User: The target is aspartate decarboxylase from Fluviicola.

Target sequence: MINLLKSKIQELVVSESSLDYPGSISLPIELIRMANLTEFEQVFVNNKTSGARISTYVVLSKQNGFVSLNGAASHHFKKGDIIHVLSYRMVDEAEAPRFRPTLVRANDKNEVIEAIPYFI

Starting nanobody, numbered sequentially: QVQLQESGGGLVQPGGSLRLSCAASGSLDDDYQVGWYRQVPGKERELVATIVGGTYTAFADSARGRFTISRGNAKNTVYLQMNNLKPEDTAVYYCWSWDRRYQIYSTWGQGTQVTVSS

The structures and binding outcomes here all come from prediction, with nothing measured.

In the first step, do W96V, R100Q and R101W together make a better binder?

Reply: No, it is predicted to be on par with the parent. In the binder's CDR3, Val96 loses tryptophan's packing against target Pro117. Gln100 still bonds to target Arg33 and Asn36 but releases Met34. Trp101 keeps the hydrogen bond to target Arg89, which uses the binder's backbone and so probably tolerates different side chains.

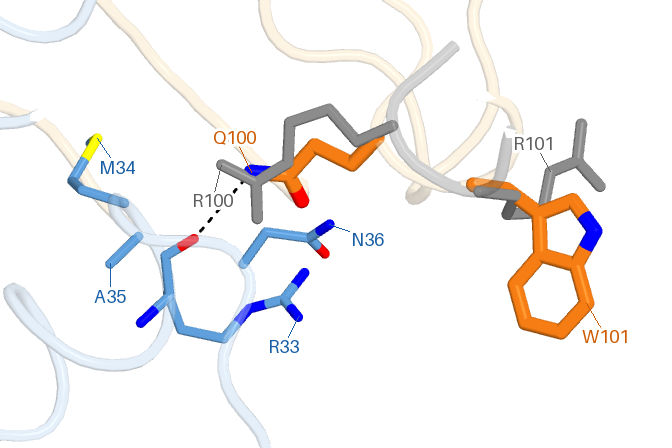
R100Q and R101W near target Arg33, Met34 and Asn36, with old side chains gray, new ones orange and target residues blue. The close-ups each come from a single predicted structure, whose polar contacts are dashed; the text follows the consensus of the predictions, so the two can differ.

User: Does W96P push affinity up or down?

Reply: Down, in the prediction. Pro96 loses contact with target Pro117, although binder Tyr37 picks up target Phe119. Valine lost the same contact in a design that held level, so the trouble may be proline itself, which lacks a backbone NH and suits strands poorly.

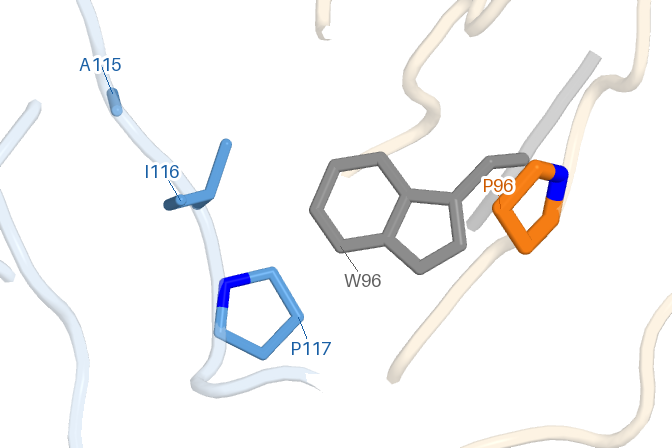
W96P with target Ala115, Ile116 and Pro117.

User: Good or bad for binding: Q103R?

Reply: Bad, as modelled. Gln103 in CDR3 hydrogen-bonds to target Arg89 and the backbones of Lys6 and Arg100. Arginine gains target Thr102 but loses Arg89 and the main-chain pairing with Arg100, and binder Arg101 also lets go of target Arg89. A long, positive side chain probably fits poorly among these basic residues.

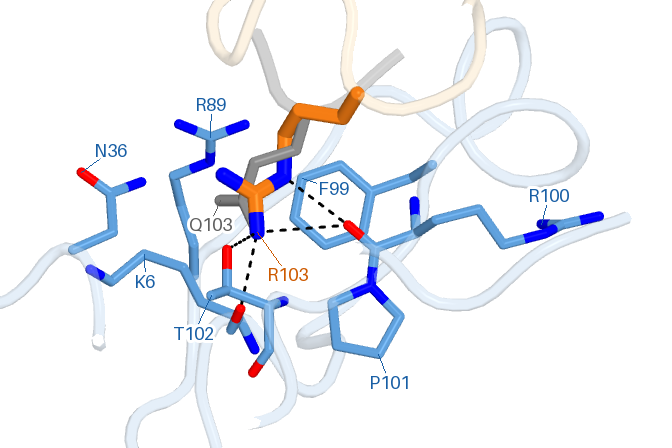
Q103R among target Lys6, Arg89, Phe99, Arg100 and Thr102.

User: Characterise the outcome of R100H with Y102I.

Reply: Predicted binding is essentially unchanged. His100 keeps arginine's bonds to target Met34 and Asn36, trading the one to Arg33 for packing on Met34. Binder residue 102 only grazes target Arg89 and Phe99, whether tyrosine or isoleucine. Neither original side chain seems essential.

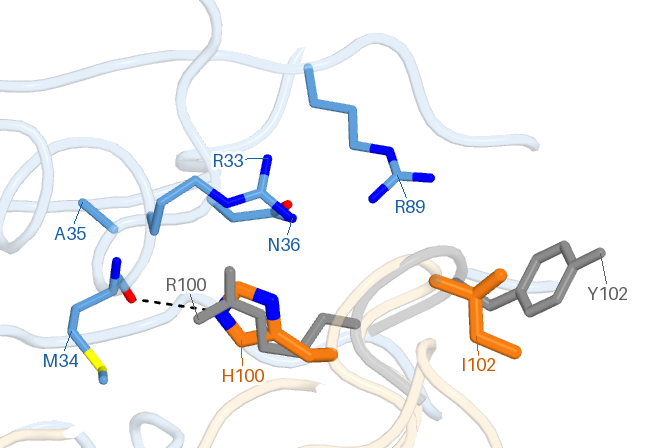
R100H and Y102I with target Arg33, Met34, Asn36 and Arg89.

User: Does the version with R100Q, Y102T and I104L beat the parent?

Reply: Yes, it is predicted to bind better and becomes the parent. Isoleucine at 104 touches only target Arg98, whereas leucine also reaches Glu95 and Phe99. Gln100 holds target Asn36 but drops the bonds to Arg33 and Met34, and binder Thr102 stays peripheral. Leucine's wider packing may help, but no swap can be credited separately.

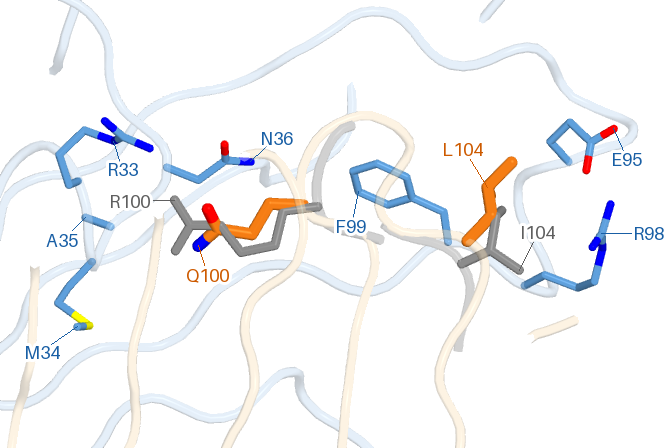
R100Q and I104L with target Asn36, Glu95, Arg98 and Phe99.

User: Which way does Q33L move affinity?

Reply: Neither way, the prediction suggests, so the parent stays. In CDR1, Gln33 hydrogen-bonds to the backbone of target Ala115, while leucine packs against Ala115 and Met34. A polar contact seems to be exchanged for hydrophobic ones of similar worth.

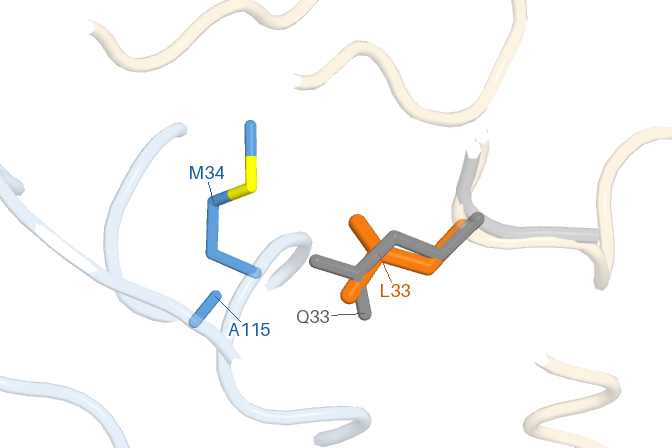
Q33L beside target Met34 and Ala115.

User: Are Y56R, F59Y and W98M good or bad together?

Reply: Very bad for predicted binding, with no reliable docked arrangement emerging. In the parent, Tyr56 in CDR2 lies against target Ile29, Glu30 and Arg33, Trp98 in CDR3 covers target Arg100, Thr102 and Pro117, and Phe59 is marginal. Removing both aromatic contacts may be too much, though the blame cannot be divided.

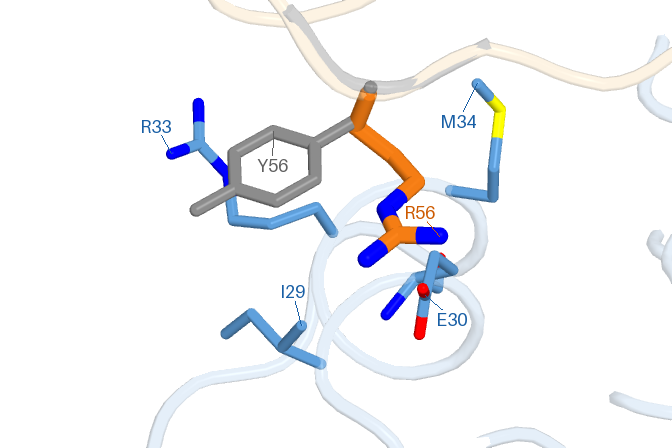
Y56R, laid onto the earlier design's pose, with target Ile29, Glu30, Arg33 and Met34.

User: How would you describe binding with A58Y, W98N and L104F?

Reply: Severely impaired in the prediction, which finds no trustworthy complex. The parent's small Ala58 sits against target Met34 and Val112, where tyrosine may not fit. Asn98 removes a broad ring, and Phe104 adds bulk where leucine meets target Arg98. Any of these could be responsible.

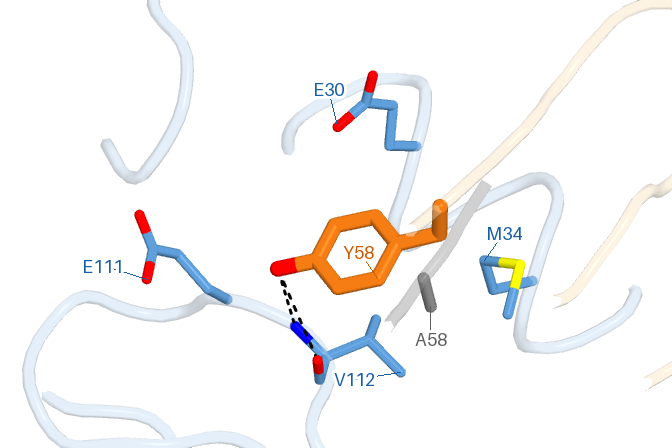
A58Y with target Glu30, Met34, Glu111 and Val112.

User: Is the binder better with F59W, W96Y and Q103E?

Reply: No, it is predicted to be much poorer, and its placement is uncertain. In the parent, Phe59 only brushes the target, and Trp96 packs against target Pro117 and Phe119. Glu103 might seem suited to the basic surroundings, but it cannot donate hydrogen bonds to backbone carbonyls as glutamine can. That is one possible cause, not an isolated one.

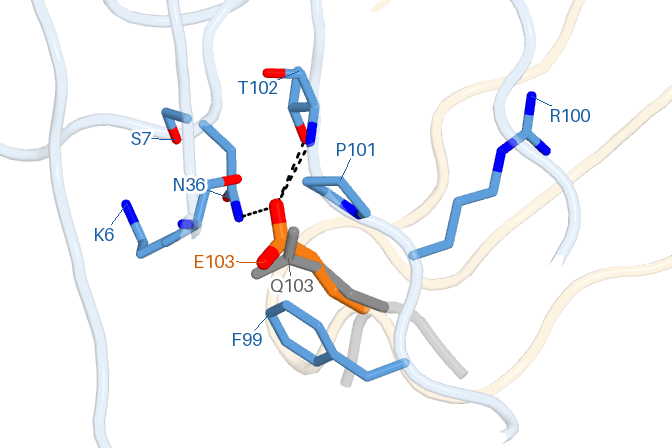
Q103E among target Lys6, Asn36, Phe99 and Arg100.

User: Do W98H and S106P raise or lower affinity?

Reply: They raise predicted affinity, and both carry forward. The smaller His98 keeps target Arg100 and Pro117 while giving up Thr102, which now bonds to binder Gln103. Ser106 has no lasting contact, but proline packs against target Arg100 and Pro117 and may also stiffen CDR3. The gain belongs to the pair.

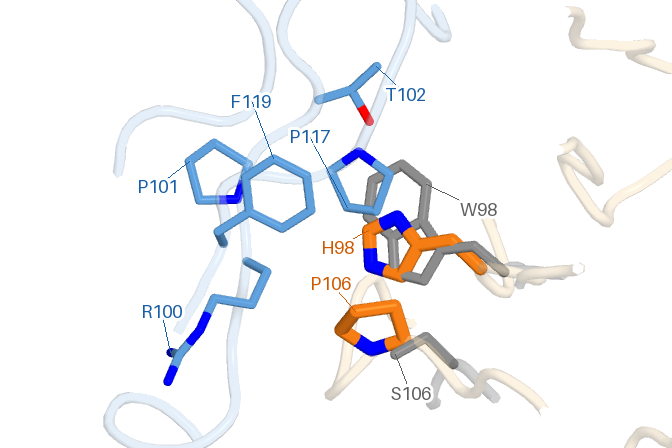
W98H and S106P with target Arg100, Thr102, Pro117 and Phe119.

User: Is Y56V good or bad?

Reply: Bad, by a large predicted margin. Valine loses all of tyrosine's packing against target Ile29, Glu30 and Arg33. Binder Thr50, Val52 and Ala58 also lose contacts with target Arg33 or Met34. This lone swap suggests that the ring holds CDR2 against the helix and that valine is too short to substitute.

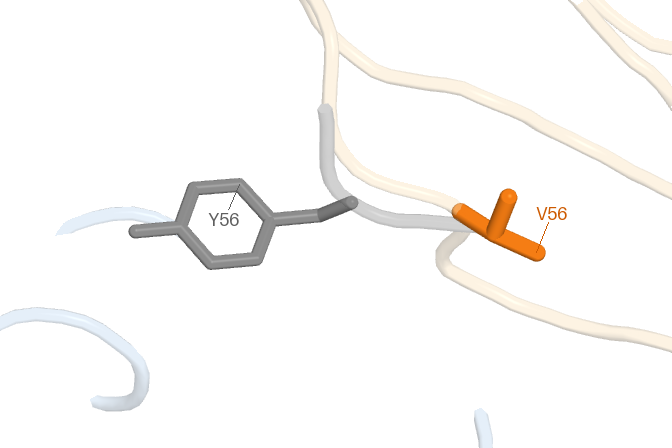
Y56V, with the old binder laid onto the new pose and no target residue close enough to draw.

User: Characterise binding after T57A and Q103S.

Reply: It is predicted to be impaired. Binder residue 57 skims target Met34 either way. Ser103 keeps target Arg89, Phe99 and the main-chain pairing with Arg100, but loses glutamine's bonds to Lys6 and Thr102. Its shorter reach is the likelier cause, although the swaps come together.

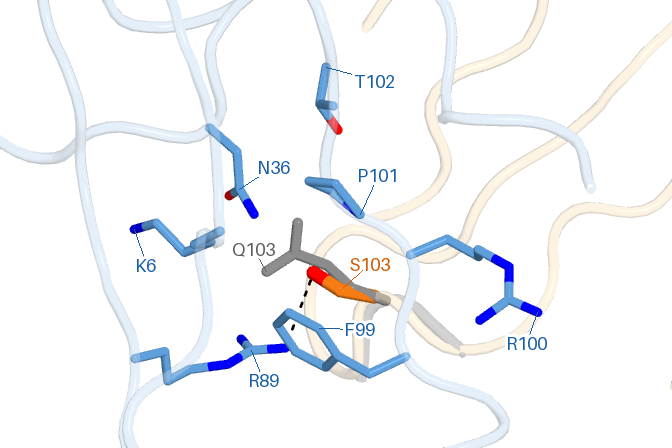
Q103S among target Lys6, Arg89, Phe99, Arg100 and Thr102.

User: Do G53E, R101P and Y105W give a better binder?

Reply: No, a poorer one by prediction. Unlike glycine, Glu53 forms a salt bridge with target Arg33. Pro101 keeps the backbone bond to target Arg89, and Trp105 adds target Ile120 to tyrosine's contacts. Binder Val52, Trp96 and His98 lose some packing, but the contacts do not clearly explain the decline.

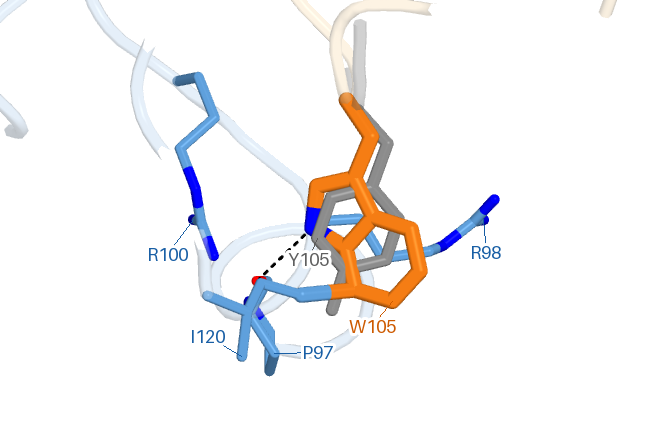
Y105W with target Pro97, Arg98, Arg100 and Ile120.

User: Does Y105V send affinity up or down?

Reply: Up, as computed, making this the parent. Val105 keeps tyrosine's main-chain pairing with target Arg98 and its packing on Arg98 and Arg100, so the ring appears unnecessary. Binder Tyr37 gains target Ala115 and Pro117, while Trp96, His98 and Pro106 lose contacts there. Valine's liking for an extended backbone may support the pairing.

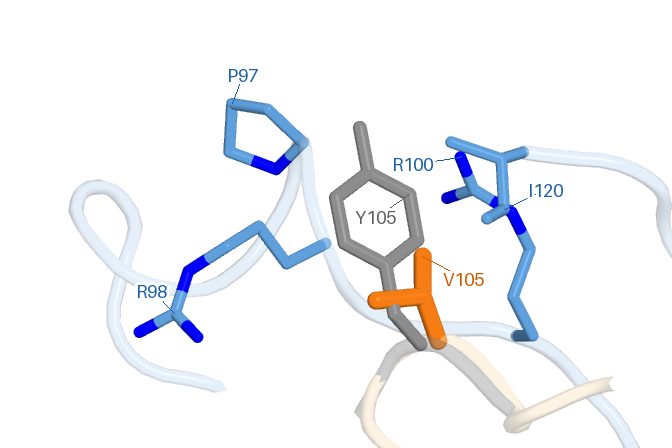
Y105V with target Pro97, Arg98, Arg100 and Ile120.

User: Good or bad: T102Y with Q103R?

Reply: Very bad in the prediction, which yields no dependable binding position. Tyr102 restores a starting residue that hardly meets the target. Arg103 replaces the glutamine linking target Lys6, Arg89 and Thr102, and since that swap already hurts alone, it is the stronger suspect.

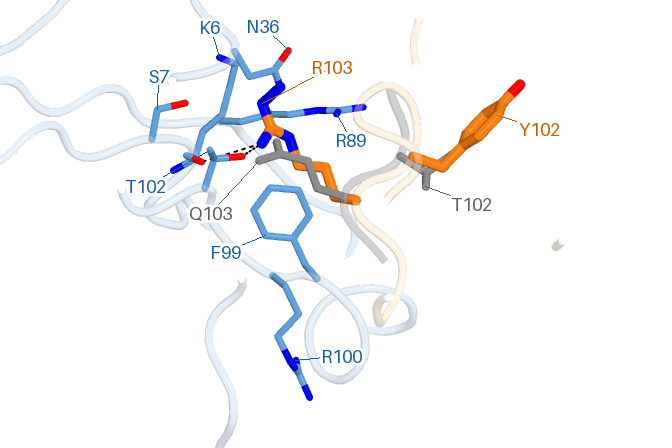
T102Y and Q103R with target Lys6, Arg89, Phe99 and Arg100.

User: What is the outcome of T57P, A58P and L104M?

Reply: Predicted binding is greatly impaired. Pro57 settles against target Met34, while Pro58 keeps Val112 and exchanges Met34 for Glu111. Met104 adds target Phe99 to Arg98. However, binder Tyr56 loses target Ile29, and Tyr37 and Leu47 lose packing on Ala115. Consecutive prolines may distort the strand leaving CDR2, though that remains an inference.

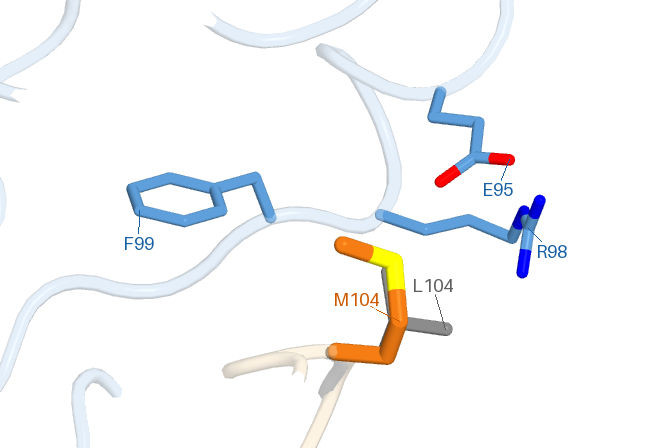
L104M with target Glu95, Arg98 and Phe99.

User: Which design is best overall?

Reply: The one carrying W98H, R100Q, Y102T, I104L, Y105V and S106P, all in CDR3. It has a confidently modelled interface and is predicted to bind far better than the start.

Final sequence: QVQLQESGGGLVQPGGSLRLSCAASGSLDDDYQVGWYRQVPGKERELVATIVGGTYTAFADSARGRFTISRGNAKNTVYLQMNNLKPEDTAVYYCWSHDQRTQLVPTWGQGTQVTVSS

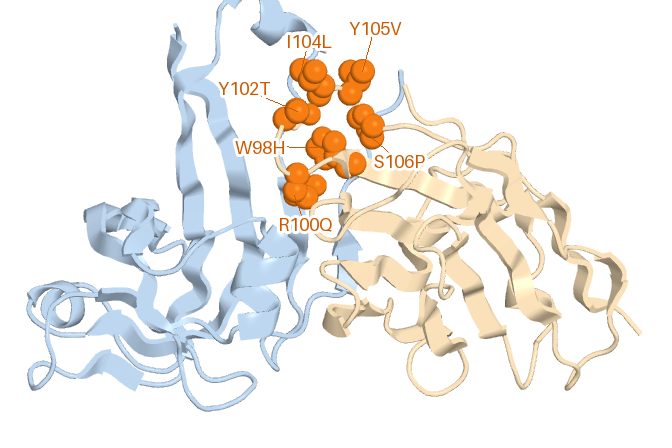
The whole final complex, with the target pale blue, the binder pale orange and side chains differing from the start as orange spheres.

User: What does this target want from a binder?

Reply: The predictions favor an aromatic ring at binder position 56 against target Ile29, Glu30 and Arg33, with Thr50, Val52 and a small Ala58 around target Met34. At 103 they favor glutamine, whose long, neutral side chain helps link target Lys6, Arg89 and Thr102.

Binder positions 100 and 101 bond to target Asn36 and Arg89 through their backbones and accept varied side chains. Along target Arg98 and Arg100, the predictions favor compact Val105, together with His98, Leu104 and Pro106, which are supported only in combination. Framework Tyr37, Arg45, Leu47 and Trp108 cover target Glu114 to Phe119, though none is tested by a swap.

The clearest swaps to avoid are valine at 56, arginine at 103 and proline at 96. With less certainty, the predictions also disfavor serine or glutamate at 103, bulk at 58 and prolines at 57 and 58. Extra contacts alone, even a salt bridge, do not ensure better predicted binding.